# Fitting an antibody to the mixed surface of a RelE/ParE toxin

A protein surface that interleaves acidic, basic and nonpolar side chains poses an awkward problem. A binder must cover the greasy patches without stranding nearby charges, which are costly to remove from water unless they find a partner. The target here was such a protein, a RelE/ParE family toxin from a type II toxin-antitoxin system of Actinomycetes.

Target sequence: MTYRWSQLDEARTELREAASFLEDEREGWGDRFIDAVEAAIASIVESPHTWALHRGKARTPPVHTRSVAGFRYDIKYLVHGEEVVIIAYAHERRRPEYWARRVTS

Starting antibody Fv: VH: QVQLQESGPGLVAPSQSLSITCTVSGFSLTIYRINWVRQPPGKGLEWLGMISRSGSTDYNSALKSRLSISKDNSKSQVFLKMNSLHTDDTARYYCARRDYLPLDYWGQGTTVTVSS VL: DIVLTQSPASLSASVGETVTITCRASGNILDFLAWYQQKQGKSPQLLVYYADNLADGVPSRFSGSGSGTQYSLKINSLQPDDFGSYYCQHSLVPSTFGGGTKLEIK

Co-folded model of the target and the binder:
Amino acid sequence: MTYRWSQLDEARTELREAASFLEDEREGWGDRFIDAVEAAIASIVESPHTWALHRGKARTPPVHTRSVAGFRYDIKYLVHGEEVVIIAYAHERRRPEYWARRVTS
Amino acid sequence: QVQLQESGPGLVAPSQSLSITCTVSGFSLTIYRINWVRQPPGKGLEWLGMISRSGSTDYNSALKSRLSISKDNSKSQVFLKMNSLHTDDTARYYCARRDYLPLDYWGQGTTVTVSS
Amino acid sequence: DIVLTQSPASLSASVGETVTITCRASGNILDFLAWYQQKQGKSPQLLVYYADNLADGVPSRFSGSGSGTQYSLKINSLQPDDFGSYYCQHSLVPSTFGGGTKLEIK
């Protein structure tokens, strides 16, 4: 029922940096962002194929997107076998598909 | 040089209040959060609470009704107060700097004994 | 509140052995886990942060690993200076420590 999951190193770095940035912008936002990310990941690993595909270049395996509730971030992930791999915690204003190099090599 | 130093009363009677001051240097309390941690003799570390850059606080759920953390940014001081002391509050009390994630610098701690 | 369960609670090992200490979280902590070493009579010192990053000055024979709810600290080629107590801590709010692991040299 629940998938295993992992994060790419670049995604782990983005998570830490986003949480720190949001906390600097407003007290408590980093903590709330982490909670929202946890909830989003829980929903992904329970039903990883349910959420929308990323709109852009077609890929195998496909890249999905899941919004982080209350924040301008999306989780980009793929499913490899029985594992969810988180590729990015992408801010809405980042260049589209800036994370693409993480999944082609 | 990052330093934290705790100063407390040493010996306190049961039912009284504990006040400990953490004096910091080498960094600003407007940038870093401060956590309080205690360690009873021969036992493990227990997180007590945290004060954020803006002065917001979070506390150990079991101790929340008895704890108060405050600070004075201009004096580089953080204050821990604990009410209604019991003998099992005897511990070494630490303040530590939180670099968002880890507690990267710790004070030497100050021992507080709660005894008649 | 998230509970951290460390195992073993105590461990005896010889110099030169490799030991592993585990920390299990009752909920997902998103790699926001740190490890501390405490030598007797001293303040804790940071060893590892964000699950697998060594703090400055920590020997490379220490390594952290894990994700989600399962985390480990590994000490390769144990030295006499490594004995003491080890604690994990998560950075979510409210924060908690594991119960500790006492490492004794046999």
């Amino acid at each position: 029922m629940t998938y295993r999951w992992s994060q790419l190193d670049e995604a782990r770095t983005e998570l830490r940096e986003a949480a720190s940035f949001l906390e600097d912008e407003r007290e408590g936002w980093g903590d709330r962002f982490i909670d929202a990310v946890e909830a989003a990941i829980a929903s992904i690993v329970e039903s990883p194929h349910t959420w929308a595909l990323h709109r852009g270049k077609a890929r195998t395996p496909p890249v999905h997107t899941r919004s982080v509730a209350g924040f301008r971030y999306d989780i980009k992930y793929l499913v490899h076998g029985e594992e969810v791999v988180i590729i990015a915690y992408a801010h809405e204003r980042r260049r589209p598909e800036y994370w693409a190099r993480r999944v082609t090599s | 040089q990052v330093q934290l130093q705790e100063s407390g009363p040493g010996l306190v009677a049961p039912s009284q209040s504990l006040s400990i001051t953490c004096t910091v240097s080498g960094f600003s309390l407007t940038i870093y959060r401060i956590n309080w941690v205690r360690q009873p003799p021969g036992k493990g570390l227990e997180w007590l609470g945290m004060i954020s850059r803006s002065g917001s606080t979070d506390y150990n759920s079991a101790l929340k009704s008895r704890l108060s953390i405050s600070k004075d940014n201009s004096k580089s001081q953080v204050f821990l107060k604990m009410n209604s002391l019991h003998t099992d509050d005897t511990a070494r009390y630490y303040c530590a700097r939180r670099d968002y994630l880890p507690l990267d610098y710790w004070g030497q701690g100050t021992t507080v004994t709660v005894s008649s | 509140d998230i509970v951290l369960t460390q195992s073993p609670a105590s461990l005896s090992a010889s110099v030169g052995e490799t030991v592993t200490i585990t920390c299990r979280a009752s909920g997902n902590i998103l790699d926001f886990l740190a490890w501390y070493q405490q030598k007797q009579g001293k303040s804790p010192q940071l060893l590892v942060y964000y699950a697998d990053n060594l703090a400055d000055g920590v020997p490379s024979r220490f390594s952290g690993s894990g994700s989600g709810t399962q985390y480990s600290l590994k000490i390769n080629s144990l030295q006499p200076d490594d004995f003491g107590s080890y604690y994990c801590q998560h950075s979510l709010v409210p924060s908690t420590f594991g119960g500790g692991t006492k490492l004794e040299i046999k």

None of these antibodies was made or assayed, so every structure and binding outcome is a computed prediction. Residues are numbered sequentially along each chain, not by an antibody numbering scheme. Antibody residues are marked VH or VL, and the toxin's are marked as target residues. Each step edited the running best and was compared with it.

## 1. VH Y100F/VL N28M

The first edits removed a hydroxyl from VH Y100 in CDR-H3 and replaced the polar VL N28 in CDR-L1 with methionine. The starting antibody had no reliable placement on the toxin, so neither old residue had known contacts.

Computed binding went up sharply, and the pair became the running best. VH F100 lay against target A19, S20 and E23 on a helix, while VL M28 nestled against target W5, E38 and I41. Both edits made the surface less polar, which probably suited these partly hydrophobic patches, but their contributions could not be separated.

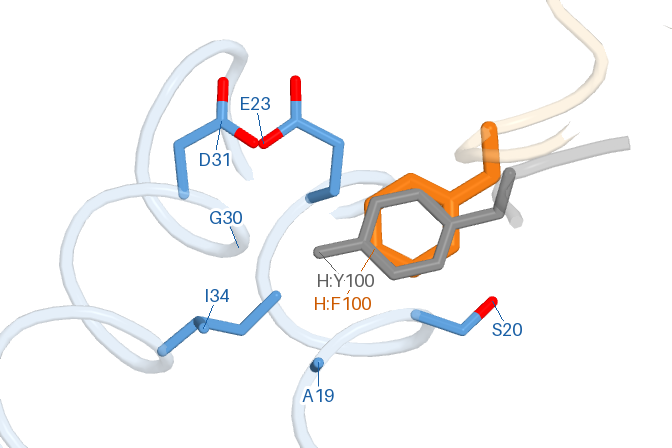
VH Y100F near target A19, S20 and E23, with the old side chain in gray, the new one in orange and target residues in blue. In every panel, a dashed line is a polar contact in that particular model; the text goes by what most predictions agree on, which may be fewer bonds.

## 2. VH R53A/VL L30I/VL F32W

VH R53 in CDR-H2 had hydrogen-bonded to the backbone of target E23, and both leaned on and hydrogen-bonded to target E27. In CDR-L1, VL L30 had touched target W5, L15, V37 and E38, and VL F32 had covered target L15 and I34.

This variant was predicted to bind far worse and was discarded. It no longer had a credible placement. Truncating the arginine or reshaping the hydrophobic pair could each have been responsible.

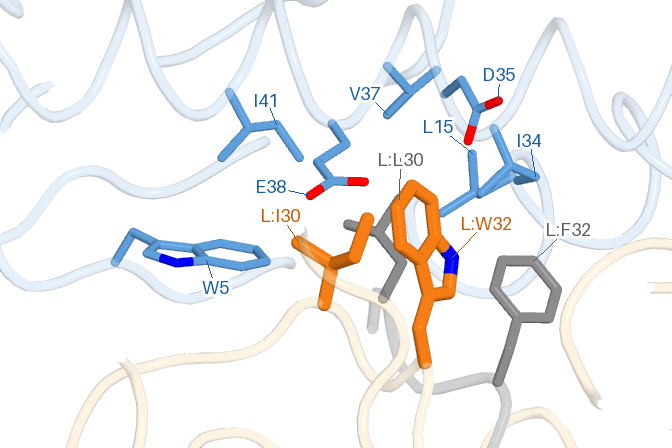
VL L30I and VL F32W among target W5, L15, I34, V37 and E38.

## 3. VL D31I

VL D31, between those hydrophobic CDR-L1 residues, had rested against target R12 and formed a salt bridge with it. The edit substituted a nonpolar, branched side chain.

Isoleucine was predicted to be severely damaging, so the aspartate stayed. The model could not settle on a binding arrangement. Because this edit came alone, it pointed to the position itself: target R12 probably needed an acidic partner here, even with greasy neighbors on both sides.

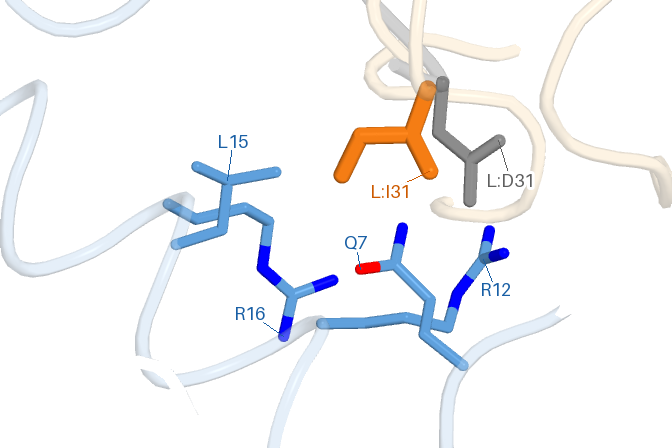
VL D31I beside target Q7, R12, L15 and R16.

## 4. VL N53E

VL N53 in CDR-L2 had only grazed target R16. Glutamate added both length and a negative charge.

The edit was predicted to improve binding and joined the running best. VL E53 formed a salt bridge with target R16, and turning a marginal contact into a charge pair was the likely source of the gain.

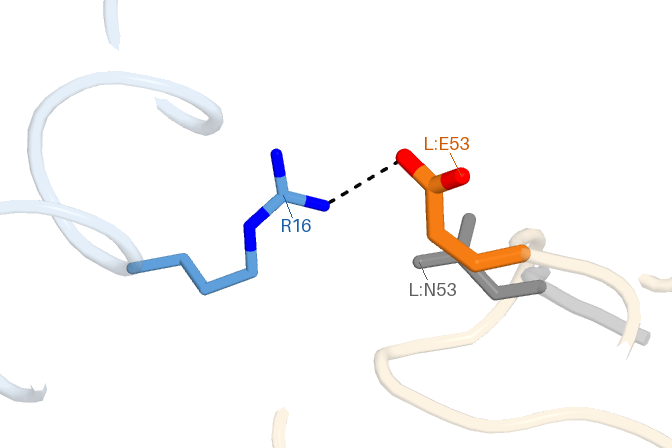
VL N53E next to target R16.

## 5. VL F32G/VL E53D

These edits removed the VL F32 ring from target L15 and I34 and shortened VL E53, the partner of target R16, by one methylene.

The calculation strongly disfavored the pair, which was dropped. No dependable model of the complex emerged. Glycine plausibly left a hydrophobic gap and loosened the loop, although the shorter acid may also have contributed.

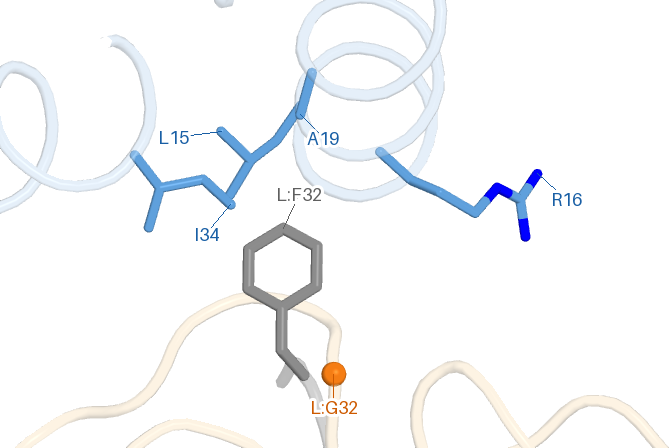
VL F32G, overlaid on the earlier design's pose, with target L15, R16, A19 and I34.

## 6. VH R33S/VH F100G

VH R33 in CDR-H1 had formed salt bridges with target E23 and D31. VH F100 had covered target A19, S20 and E23.

Computed binding fell steeply, and the running best was unchanged. The antibody's position became uncertain. Shrinking both large side chains probably left too little to hold VH against this face, but the step did not show which loss mattered more.

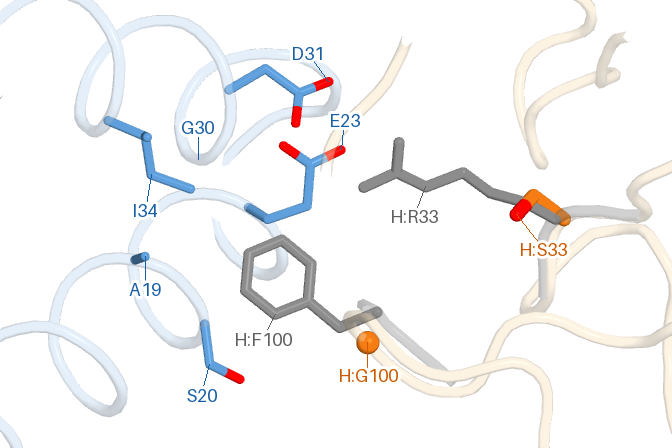
VH F100G and VH R33S, overlaid on the earlier design's pose, near target A19, S20, E23 and D31.

## 7. VH R33M/VL L30I/VL F32S

Here VH R33, paired with target E23 and D31, became a neutral methionine. VL L30 and VL F32, which together had covered target W5, L15, I34, V37 and E38, became isoleucine and serine.

The combination was predicted to impair binding greatly and was set aside. It gave no trustworthy contacts to inspect. A small polar serine seemed a poor match for target L15 and I34, though the other edits kept that explanation tentative.

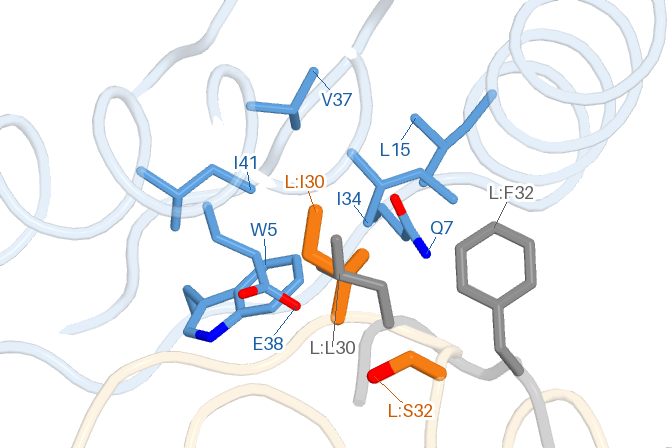
VL L30I and VL F32S facing target W5, L15, I34, V37 and E38.

## 8. VL S91A

VL S91 in CDR-L3 had made no persistent contact with the toxin. The edit removed its hydroxyl.

Alanine was predicted to be tolerated, with binding essentially unchanged, and the running best kept its serine. VL A91 also stayed clear of the target, while neighboring VL L92 settled against target I34. That extra contact brought no evident benefit.

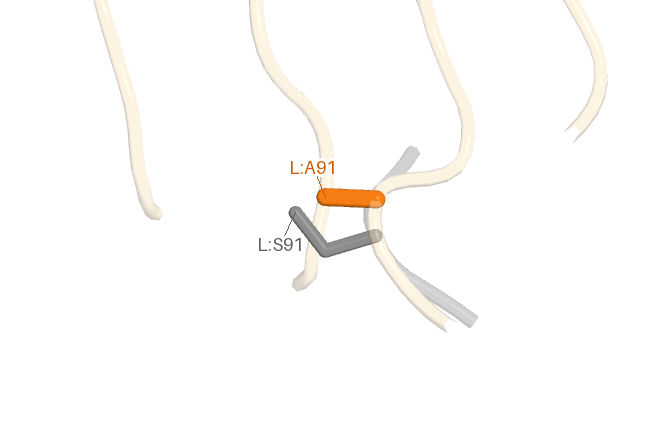
VL S91A, with no target residue close enough to be drawn.

## 9. VH F100Y/VL L30T

VH F100, lying on target A19, S20 and E23, reverted to tyrosine. VL L30, in contact with target W5, L15, V37 and E38, became the smaller, more polar threonine.

Predicted binding was much worse, and neither edit was kept. As with the starting antibody, no placement was convincing. Each edit brought a hydroxyl to a packing site, where burial without a hydrogen-bond partner could have been costly. Either might have sufficed.

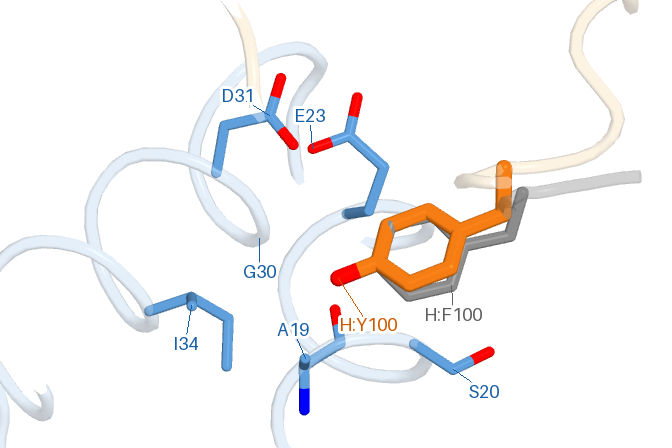
VH F100Y near target A19, S20, E23 and I34.

## 10. VH S52Y/VL Y50L

VH S52 in CDR-H2 had hydrogen-bonded to target E27. VL Y50 in CDR-L2 had lain across target R12 and R16, with hydrogen bonds to target R12 involving each partner's backbone.

The pair was heavily disfavored by the calculation and went no further. VH Y52 rested on target E27 and hydrogen-bonded to target D31. VL L50 kept its own backbone hydrogen bond and its contact with target R16, but lost the remaining contacts with target R12. The VL D31 salt bridge also disappeared, and VL L30 left target L15.

New contacts from VL M28 to target A42 and VL L92 to target I34 did not compensate. A looser hold on target R12 was a plausible cause, consistent with step 3.

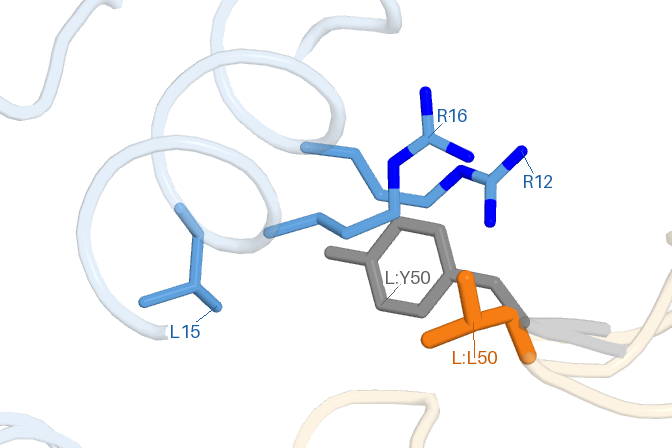
VL Y50L beside target R12, L15 and R16.

## 11. VH S52K/VL L92R

Both edits introduced positive charge. VH S52 had hydrogen-bonded to target E27, and VL L92 in CDR-L3 had just brushed target I34 and E38.

Together they were predicted to be advantageous, and both entered the running best. VL R92 laid its side chain against target I34 and formed salt bridges with target D35 and E38. VH K52 rested on target E27 without the former hydrogen bond, and VL L30 lost touch with target L15. Arginine's nonpolar stem and charged tip appeared well suited to this mixed patch, but the lysine may have shared in the gain.

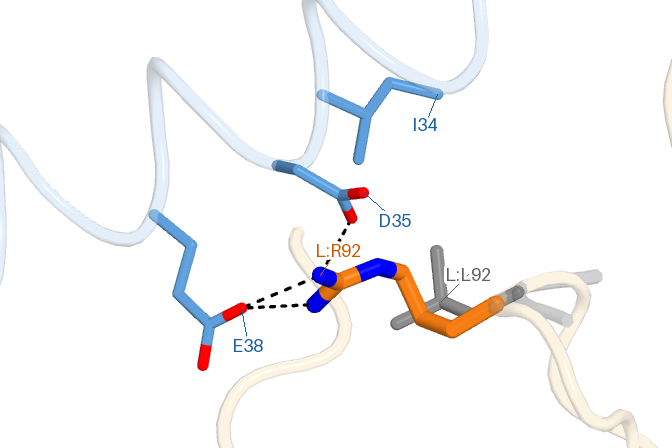
VL L92R alongside target I34, D35 and E38.

## 12. VH R33W/VL L30I

Tryptophan replaced VH R33, the salt-bridge partner of target E23 and D31. Isoleucine replaced VL L30, which by then touched target W5, V37 and E38.

Computed binding barely moved, so the running best stood. VH W33 leaned on target E23, and VL I30 contacted target W5, L15, I34 and E38. VH F100 reached target I34, while VH R53 lost its backbone hydrogen bond to target E27.

VL R92 gained a salt bridge and a hydrogen bond with target D31, perhaps covering for the missing VH arginine. The result also suggested that VL L30I was not the main problem in steps 2 and 7, although the background had since changed.

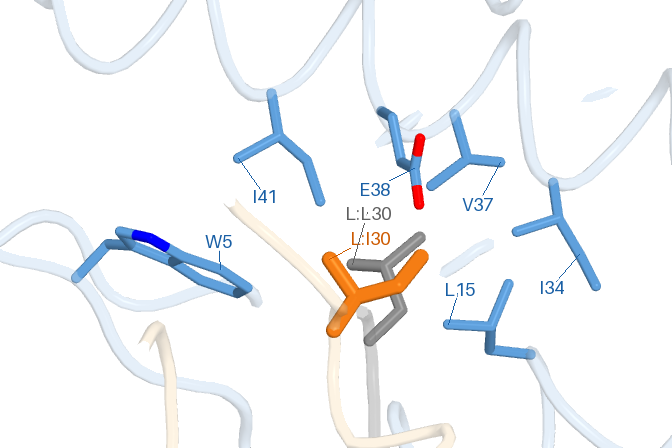
VL L30I among target W5, L15, I34, V37 and E38.

## 13. VH F100L/VL E53D

Each edit kept the general character of a side chain while making it smaller. VH F100 had covered target A19, S20 and E23, and VL E53 had paired with target R16.

The variant was predicted to bind much worse and was not retained. VH L100 still touched target S20 and E23 but no longer target A19, while VL D53 kept the salt bridge. VL L30 traded target E38 for L15, and VL Y49 came against target R16. Loss of the flat ring may have mattered, but these modest contact changes did not explain so large a drop.

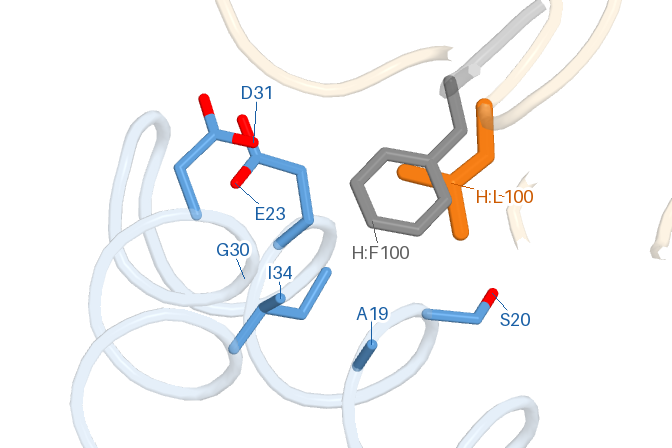
VH F100L near target A19, S20, E23 and I34.

## 14. VH S54D/VH F100S/VL M28N

VH S54 in CDR-H2 had hydrogen-bonded to target E27 through both backbone and side chain. VH F100 had rested on target A19, S20 and E23, and VL M28 on target W5, E38 and I41.

All three edits were left behind after computed binding went down drastically. The complex could not be modelled with confidence. Aspartate may have repelled target E27, while the other edits removed the nonpolar surfaces introduced in step 1.

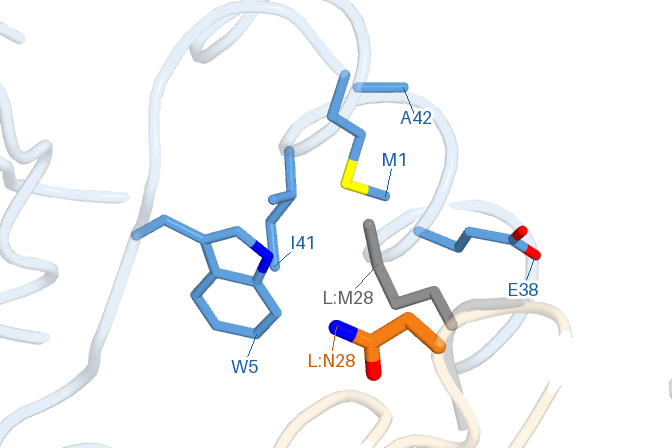
VL M28N, overlaid on the earlier design's pose, near target W5, E38 and I41.

## 15. VH R33Y/VL Y49D/VL S91A

VH R33 had formed salt bridges with target E23 and D31. Neither VL Y49, in the framework next to CDR-L2, nor VL S91 had a lasting target contact.

This set was predicted to bind better and became the running best. VH Y33 hydrogen-bonded to target E23, and VL D49 joined VL E53 in pairing with target R16. VL R92 again engaged target D31, VL L30 regained target L15, and VL A91 remained out of contact. The added salt bridge was a plausible contributor, and alanine alone had been neutral in step 8, but no variant isolated the source of the gain.

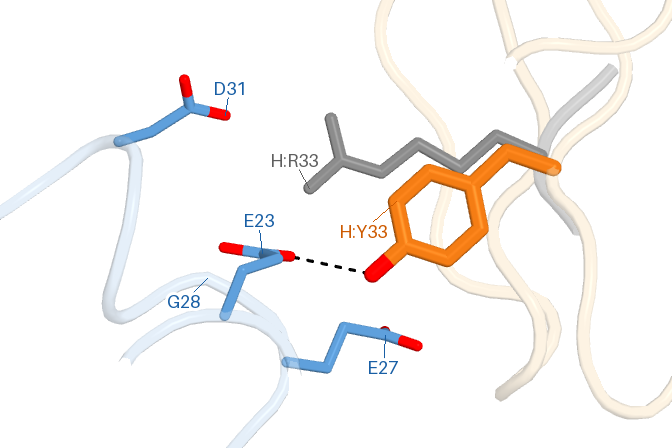
VH R33Y near target E23, E27 and D31.

## What the predictions favor on this target

The best design overall came from step 15. It carried VH R33Y/S52K/Y100F and VL N28M/Y49D/N53E/S91A/L92R, had a confidently modelled interface, and was predicted to bind far better than the start.

Final antibody Fv: VH: QVQLQESGPGLVAPSQSLSITCTVSGFSLTIYYINWVRQPPGKGLEWLGMIKRSGSTDYNSALKSRLSISKDNSKSQVFLKMNSLHTDDTARYYCARRDFLPLDYWGQGTTVTVSS VL: DIVLTQSPASLSASVGETVTITCRASGMILDFLAWYQQKQGKSPQLLVDYADELADGVPSRFSGSGSGTQYSLKINSLQPDDFGSYYCQHARVPSTFGGGTKLEIK

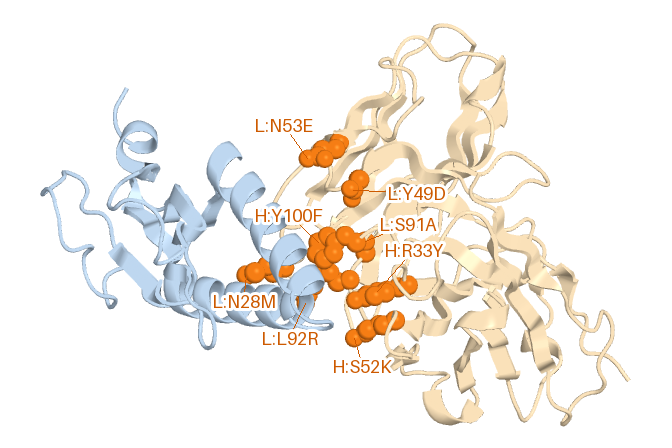
The final complex, with the target in pale blue, the antibody in pale orange and side chains that differ from the start as orange spheres.

The predictions favored acids around the target's arginines. VL D31 and D52 paired with target R12, VL D49 and E53 paired with target R16, and VL Y50 lay across both. The evidence was cleanest for VL D31 and E53, where single edits were tested.

On the acidic side, the favored design used VL R92 to span target D31, D35 and E38 while covering I34. VH K52, R53 and S54 surrounded the target's E27 loop. VH position 33 did not need a charge once VL R92 was present, as aromatic residues appeared acceptable there.

The nonpolar contacts came from VL M28, L30 and F32, which covered target W5, L15, I34, V37 and I41, and from VH F100 over target A19 and S20. Isoleucine appeared tolerable at VL position 30.

The calculation argued most directly against a hydrophobic replacement for VL D31. Every variant that replaced VL F32, VL Y50 or VH F100, or shortened VL E53, also had much worse predicted binding, though always alongside other edits. The predictions therefore favor keeping those side chains, avoiding small or polar residues on the hydrophobic patches, and offering complementary charges where the target's charged residues still lack a close partner.